The starting design was an antibody Fv set against a helix, several strands and the adjoining loops of an LppP/LprE family lipoprotein from Frankia. All structures and effects described here are computed predictions, plausible but never measured.

Target sequence: MAKASSVVRAAGYTPISLGGFDQNSDLSVIVGLLSTSADGHPQRAFFFHRGTFIGYDSPQSSATIRWIWSTDRVVALQYDLYKPGDPMCCPTAGGATVRYQWNGSSVTPLDPIPSAAFAAPAGRR

Starting design: VH: QVQLQQSGPELEKPGASVKISCKASGYTSTYSYINWVKQSHGKSLEWIGLINLSSGSTSYNQKFRGKATLTVDKSSSTAYMDLLSLTSEDSAVYFCARQGLLSLHFDYWGSGTPVTVSS VL: DIELTQSPAIMSASPGEKVTMTCSASSSVVQIHWYQQKSGTSPKRWIYDTSRLASGVPGRFSGSGSGNSYSLTISSVEAEDDATYYCQQNFRPPPTFGSGTKVEIK

In silico complex, binder last:
Amino acid sequence: MAKASSVVRAAGYTPISLGGFDQNSDLSVIVGLLSTSADGHPQRAFFFHRGTFIGYDSPQSSATIRWIWSTDRVVALQYDLYKPGDPMCCPTAGGATVRYQWNGSSVTPLDPIPSAAFAAPAGRR
Amino acid sequence: QVQLQQSGPELEKPGASVKISCKASGYTSTYSYINWVKQSHGKSLEWIGLINLSSGSTSYNQKFRGKATLTVDKSSSTAYMDLLSLTSEDSAVYFCARQGLLSLHFDYWGSGTPVTVSS
Amino acid sequence: DIELTQSPAIMSASPGEKVTMTCSASSSVVQIHWYQQKSGTSPKRWIYDTSRLASGVPGRFSGSGSGNSYSLTISSVEAEDDATYYCQQNFRPPPTFGSGTKVEIK
């Protein structure tokens, strides 16, 4: 836990969701909020394999990410979705849940990852 | 088996634009990213930006905003980079490179596209 | 941006020598990736996640380090190792590269 949280802080993010982290799981997650954020955005998911950091959910940060549930090998995250014209505070297109699975050597998505058509407006962090 | 085939060398005049292609084939997943890298004079490497082959979502190095534009043709798994308003400073070899899901390294690199801008 | 400083810029070695090159980051980066580039060719993934060898990379190569300081070591150089080696971080955007260490085999 302390080691994994240090990775999140070293990236310039503050851990805001730790419930999905388990050092003994094949796949676990910490959700971080950009440390300089004043409005709760942007956020990133930090993935771990047995406590070792393996990567982000995306090379690009998201507006809002919620951890929903986990198993030993699966992490479920929910992303807020935006209609064209939605302000950063106020997505109106609902949410998408994406399950990420450890397959023995890497991570695969079990659900479609949201398209750019539903991304937060320009200026998000 | 994964291959990134890039378009051939370009010779252009200052002020022109050029469009470079990078076609992905082989074990390319539906959720992968094509990164673009500039190599000046066979030495320093600079990251330009990335594009998601599935969604078309982009991210740019601030240094290259307004200079480079990244697009994708999803049906052909081909990424494109447009370089605008060319100057001699844009003379370089441009590489595309693949980045997989939750990966931080570039696992496959294209052959490179030399761009020469001469007045 | 995180600056990666590679040292030395150029080195010469005879076959069988042990060589070590370094990559220093201006801030902690958690992981470093290494690419080999031979003259006139594209970079190739060589070492990733600090210490993992890419497929086909000879066992004489190793990578190590943490925080701000990383290294690539060749335990006994061979003629085919003549190349430039670049380090990269992609932990904090934007991804950045070192300026390279050119290894020349006599």
């Amino acid at each position: 836990m302390a080691k994994a949280s240090s990775v999140v802080r070293a990236a310039g993010y503050t851990p805001i969701s730790l419930g999905g982290f388990d050092q003994n799981s094949d796949l676990s997650v910490i959700v971080g909020l950009l440390s300089t954020s004043a409005d709760g955005h942007p956020q990133r998911a930090f993935f771990f394999h047995r406590g070792t950091f393996i990567g982000y959910d995306s090379p690009q940060s998201s507006a809002t990410i919620r951890w929903i549930w986990s198993t030993d090998r699966v992490v479920a995250l929910q992303y807020d979705l935006y209609k064209p014209g939605d302000p950063m505070c106020c997505p109106t297109a609902g949410g998408a849940t994406v399950r990420y699975q450890w397959n023995g050597s890497s991570v695969t998505p079990l659900d479609p990852i949201p398209s750019a058509a539903f991304a937060a407006p320009a200026g998000r962090r | 088996q994964v291959q990134l085939q890039q378009s051939g060398p370009e010779l252009e005049k200052p002020g022109a634009s050029v469009k470079i292609s990078c076609k992905a084939s082989g074990y390319t997943s539906t959720y992968s990213y094509i990164n673009w890298v500039k190599q000046s004079h066979g030495k320093s490497l600079e990251w330009i930006g990335l594009i998601n082959l599935s969604s078309g979502s982009t991210s740019y190095n601030q240094k290259f905003r307004g200079k480079a534009t990244l697009t994708v043709d999803k049906s052909s798994s081909t990424a494109y980079m447009d370089l605008l308003s060319l100057t001699s400073e844009d003379s370089a070899v441009y590489f595309c490179a693949r980045q997989g899901l939750l990966s931080l390294h570039f696992d496959y690199w294209g052959s490179g596209t030399p761009v020469t801008v001469s007045s | 941006d995180i600056e990666l400083t590679q040292s030395p810029a150029i080195m010469s070695a005879s076959p069988g020598e042990k060589v070590t090159m370094t990559c220093s980051a201006s801030s902690s980066v958690v992981q470093i990736h290494w690419y080999q580039q031979k003259s006139g060719t594209s970079p190739k993934r060589w070492i990733y996640d600090t210490s993992r060898l890419a497929s086909g990379v000879p066992g004489r190569f190793s990578g190590s380090g943490s925080g701000n300081s990383y290294s690539l070591t060749i335990s006994s150089v061979e003629a085919e190792d003549d190349a430039t080696y670049y380090c990269q971080q992609n932990f904090r955007p934007p991804p950045t590269f070192g300026s390279g260490t050119k290894v020349e085999i006599k």

Numbering is sequential along each chain, and residues without a VH or VL label belong to the target. In CDR-L3, VL Phe91 lay against Val7, Ala10 and Ala11 of the helix and the strand residue Phe53, while its backbone hydrogen-bonded to Tyr56. In CDR-H3, VH Leu101, VH Leu102 and VH Leu104 covered a hydrophobic surface including Phe47, Tyr56, Val107 and Ile113. CDR-H2 supplied hydrogen bonds to Gln60.

The first variant, VL Arg92→Gln/VL Pro95→Ala, scored above the start. The arginine had rested on Ala11, whereas the glutamine hydrogen-bonded to the backbone of Ala10. VL position 95 made no lasting contact with either side chain. The new bond may have helped, though the two effects were not separated. Both substitutions were carried forward in the incumbent, the best design so far.

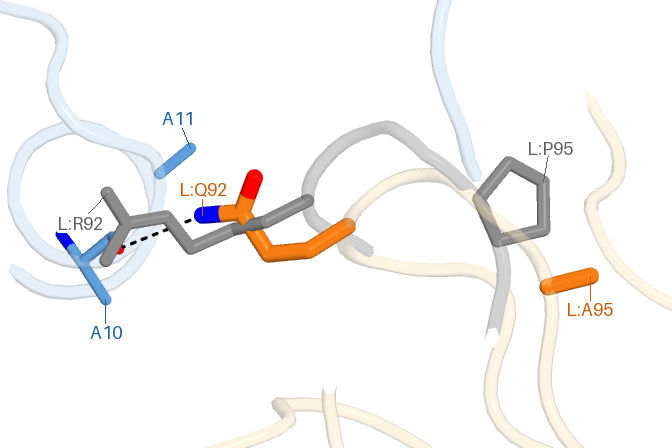
VL Arg92→Gln/VL Pro95→Ala with Ala10 and Ala11, showing old side chains in gray, new ones in orange and target residues in blue. Dashes in these pictures mark polar contacts in a single prediction; a bond that most other predictions lack is treated as absent in the text.

VH Ser103→Trp/VL Gln92→Tyr scored far below the incumbent. The serine had only grazed Ile54, and the glutamine had bonded to Ala10. With bulky aromatics at both positions, the antibody could not be placed reliably, so the contacts offered no explanation.

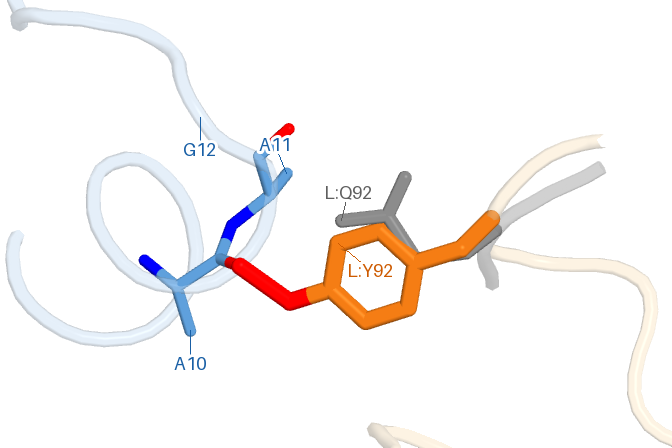
VL Gln92→Tyr with Ala10, Ala11 and Gly12.

VH Tyr31→His/VL Phe91→Gly was computed to be highly unfavorable and gave no dependable pose. The CDR-H1 tyrosine had covered Pro109 and Ile113, and the phenylalanine had bridged helix and strand. Glycine leaves no side chain to fill that space, although either substitution could have contributed.

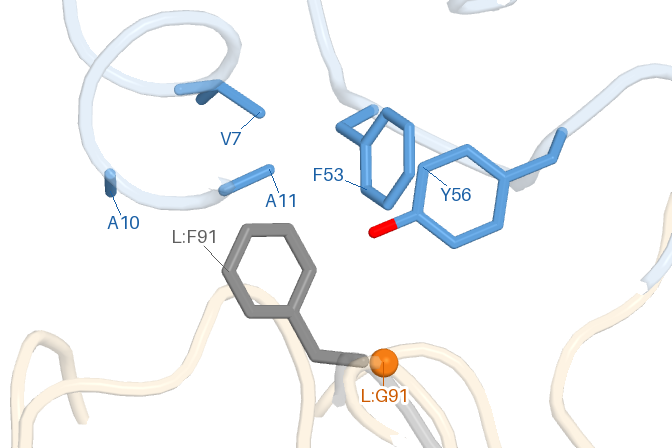
VL Phe91→Gly, laid onto the earlier pose, with Val7, Ala10, Ala11, Phe53 and Tyr56.

With VH Leu50→Phe, predicted affinity was essentially unchanged. The ring kept the leucine's contact with Pro59 and reached Gln60, and VH Tyr33 gained a hydrogen bond to Ser58. The extra contacts brought no clear benefit, and the leucine stayed.

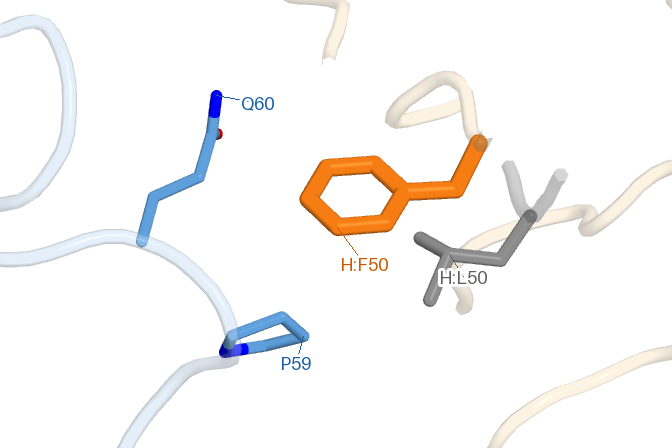
VH Leu50→Phe with Pro59 and Gln60.

VH Leu102→Trp/VL Asp49→Phe made the modelled interaction much weaker. The tryptophan kept the leucine's partners, added Pro109 and bonded to the backbone of Asp57. The phenylalanine settled on Thr52 and Ile54, where the aspartate had hardly reached. Meanwhile, CDR-H2 lost packing on Pro59 and hydrogen bonds to Gln60, suggesting that the added bulk was accommodated at that loop's expense.

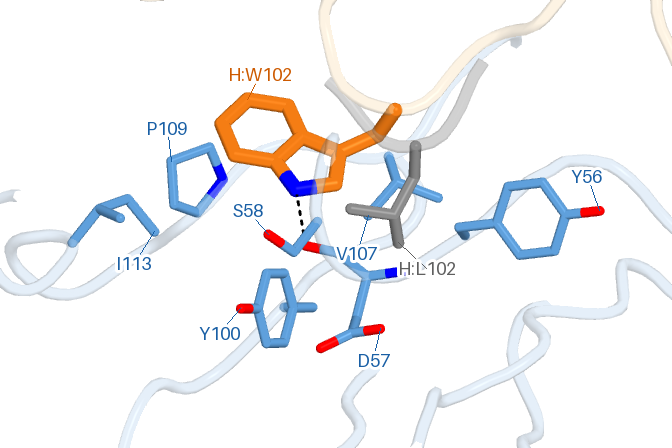
VH Leu102→Trp with Tyr56, Asp57, Ser58, Tyr100, Val107, Pro109 and Ile113.

For VH Ser55→Met/VL Phe91→Leu, predicted affinity was much lower. The serine had skimmed Ala116, and the methionine lay on Ser115. The leucine preserved the backbone bond to Tyr56 but no longer packed against that residue or Val7. It may fill this site less well than a broad, flat ring, though the methionine's share is unknown.

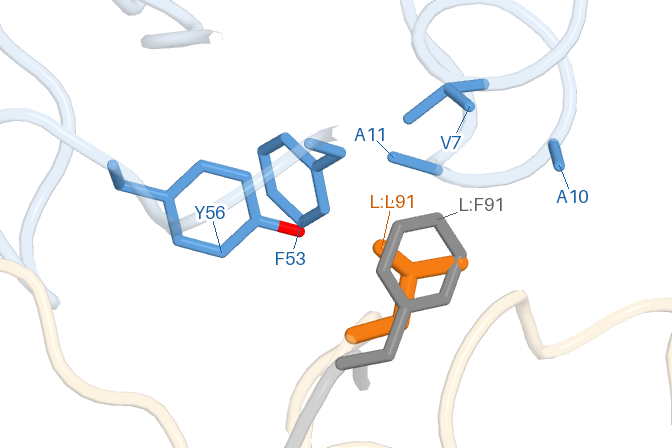
VL Phe91→Leu with Val7, Ala10, Ala11, Phe53 and Tyr56.

VL Val30→Thr, in CDR-L1, scored below the incumbent. Threonine kept the contact with Val7 but lost Phe53, and VL Phe91 stopped packing against Tyr56. The two side chains have similar shapes, so the likely cost was putting a hydroxyl in place of a methyl beside a nonpolar patch.

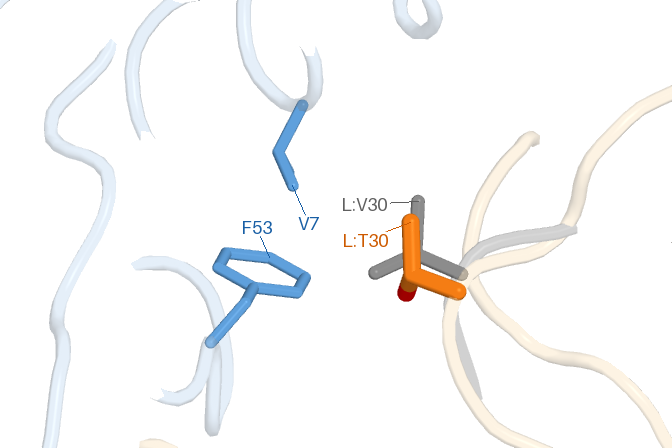
VL Val30→Thr with Val7 and Phe53.

VH Ser57→Thr scored about level with the incumbent and was not kept. The serine's hydrogen bond to Gln60 gave way to glancing contact with Gln60 and Ala116, which suggests that this particular bond was dispensable.

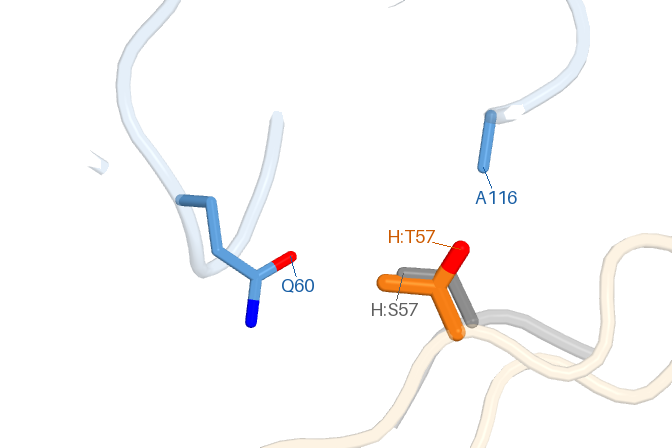
VH Ser57→Thr with Gln60 and Ala116.

VH Tyr31→Phe/VL Asp49→Thr left the modelled interaction much as it was, and the incumbent stood. The phenylalanine held Pro109 but lost Ile113, while VL position 49 traded a faint touch on Ile54 for one on Phe53. VL Phe91 again lost its packing against Tyr56, so that loss alone probably did not explain the result for VL Val30→Thr.

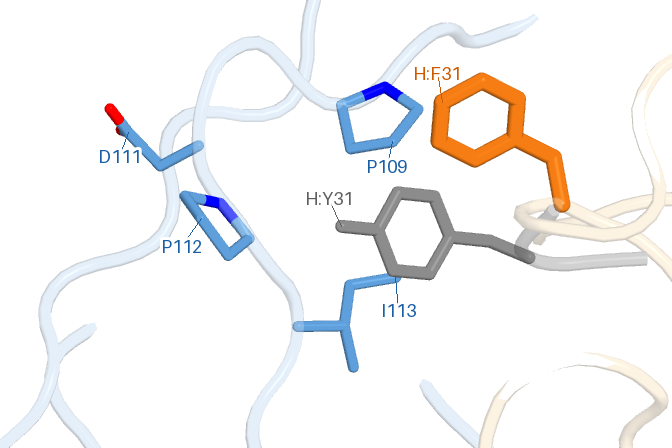
VH Tyr31→Phe with Pro109, Asp111, Pro112 and Ile113.

With VL Val30→Trp, predicted affinity was higher. The valine had touched Val7 and Phe53, whereas the indole lay on Val7 and Ala10, plausibly covering more of the helix's nonpolar face. Across the interface, VH Tyr31 gained a hydrogen bond to the backbone of Ile113, and VH Tyr33 bonded to Ser58 and met Gln60, although some VH packing on Pro59, Tyr100 and Pro109 was lost. This variant became the incumbent.

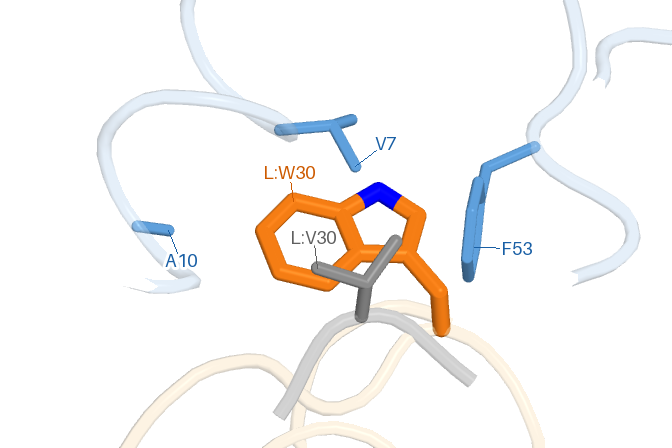
VL Val30→Trp with Val7, Ala10 and Phe53.

VH Tyr31→Leu/VH Ser59→Gly was computed to be strongly unfavorable. The leucine still touched Ile113 but could not bond to its backbone, and the glycine gave up the serine's bond to Gln60. VL Arg52 also lost its bond to the backbone of Ser105. Removing both hydroxyls may have cost too much polar anchoring at once.

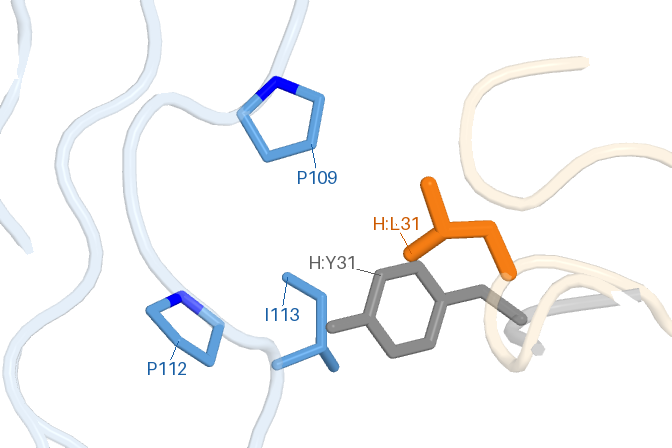
VH Tyr31→Leu with Pro109, Pro112 and Ile113.

VH Tyr33→Trp/VH Ser57→Thr scored far below the incumbent. The tryptophan kept Pro59 but lost the tyrosine's bond to Ser58 and its packing on Gln60. Neither VH Thr57 nor VH Ser59 bonded to Gln60. Because the threonine alone had been neutral in the previous incumbent, the likelier cause was the larger ring fitting this target loop poorly.

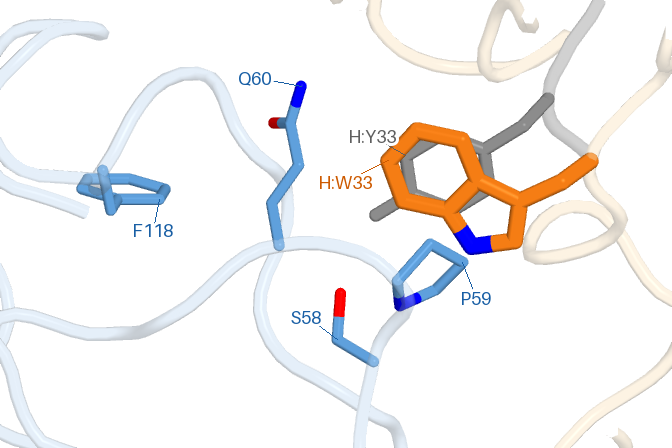
VH Tyr33→Trp with Ser58, Pro59, Gln60 and Phe118.

After VL Gln92→Leu, the modelled interaction got weaker. Leucine rested on Ala11, as the original arginine had, and lacked an amide to bond to the backbone of Ala10. The bond from VH Tyr31 to Ile113 also disappeared. A hydrogen bond seems to suit this end of the helix better than nonpolar contact does.

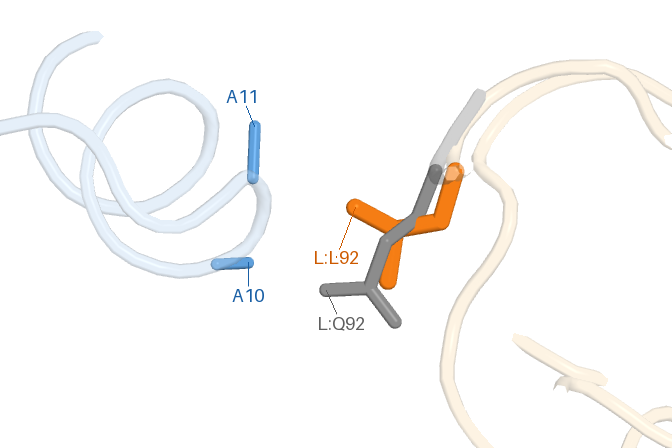
VL Gln92→Leu with Ala10 and Ala11.

VH Ser57→Gly/VL Phe91→Arg gave much lower predicted affinity. The antibody took a different pose, in which the glycine had no stable partner and the arginine engaged Gln101, Asn103 and Thr108. Burying a charge in the phenylalanine's hydrophobic site would be costly, which may explain the move.

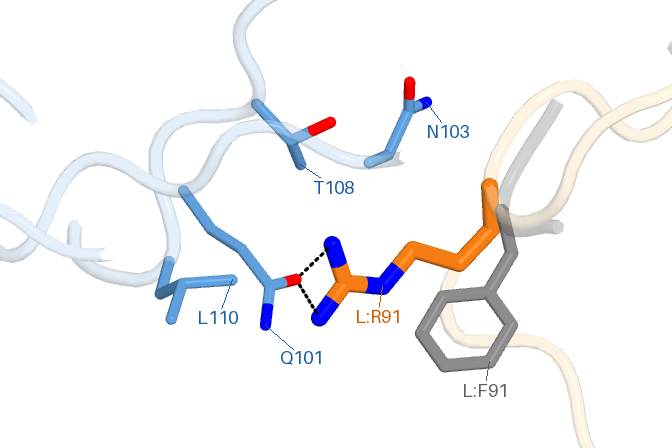
VL Phe91→Arg, with the old binder laid onto the new pose, beside Gln101, Asn103, Thr108 and Leu110.

VL Phe91→Gln scored far below the incumbent, and no reliable pose emerged. Here the position was changed in isolation. Glutamine could in principle keep the backbone bond to Tyr56, so the result points to the ring's hydrophobic packing between the helix and Phe53.

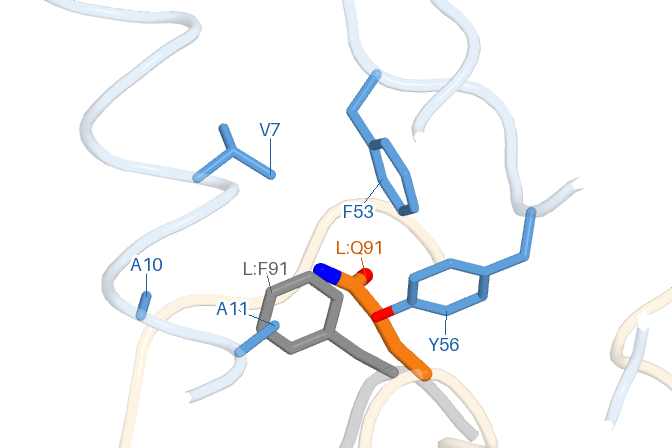
VL Phe91→Gln, laid onto the earlier pose, with Val7, Ala10, Ala11, Phe53 and Tyr56.

VL Asn90→Gly was computed to be very unfavorable and left the pose uncertain. The asparagine had only brushed Tyr56, so direct contacts do not account for this. Glycine may have loosened the loop that presents VL Phe91.

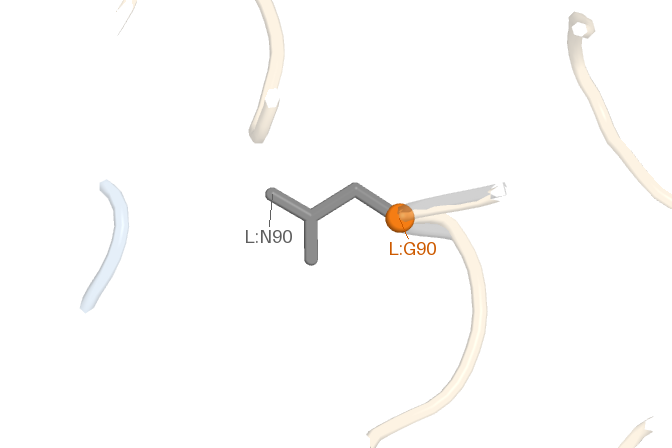
VL Asn90→Gly, laid onto the earlier pose, with no target residue near enough to draw.

The best design overall carried VL Val30→Trp/VL Arg92→Gln/VL Pro95→Ala with VH unchanged. It scored far above the start, and its interface was predicted with confidence.

Final design: VH: QVQLQQSGPELEKPGASVKISCKASGYTSTYSYINWVKQSHGKSLEWIGLINLSSGSTSYNQKFRGKATLTVDKSSSTAYMDLLSLTSEDSAVYFCARQGLLSLHFDYWGSGTPVTVSS VL: DIELTQSPAIMSASPGEKVTMTCSASSSVWQIHWYQQKSGTSPKRWIYDTSRLASGVPGRFSGSGSGNSYSLTISSVEAEDDATYYCQQNFQPPATFGSGTKVEIK

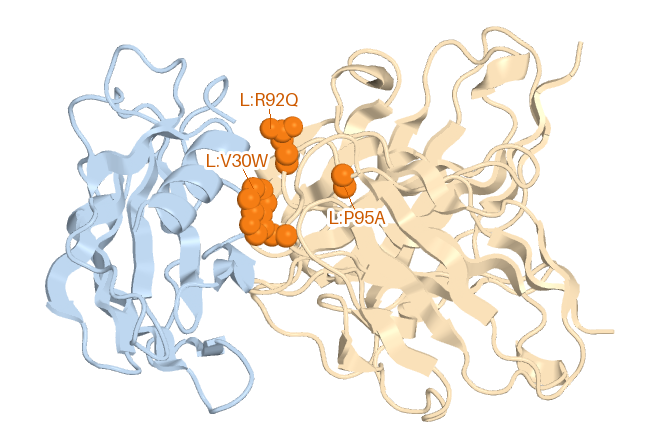
The final complex, with the target in pale blue, the binder in pale orange and side chains that differ from the start as orange spheres.

Against this target, the predictions favor aromatic cover for the helix: phenylalanine at VL 91, reaching across to Phe53, and tryptophan at VL 30, over Val7 and Ala10. Beside them, they favor a hydrogen-bonding glutamine at VL 92. In VH, the favored arrangement keeps the CDR-H3 leucines on the hydrophobic surface, tyrosines at VH 31 and VH 33 bonding to Ile113 and Ser58, and small polar CDR-H2 residues around Gln60. Phenylalanine at VH 31 or VH 50 and threonine at VH 57 appeared tolerable but brought no gain.

The clearest things to avoid are polar side chains at VL 30 or VL 91, leucine at VL 92 and glycine at VL 90. Tryptophans at VH 33, VH 102 and VH 103 also deserve caution, though each was tried only alongside another substitution.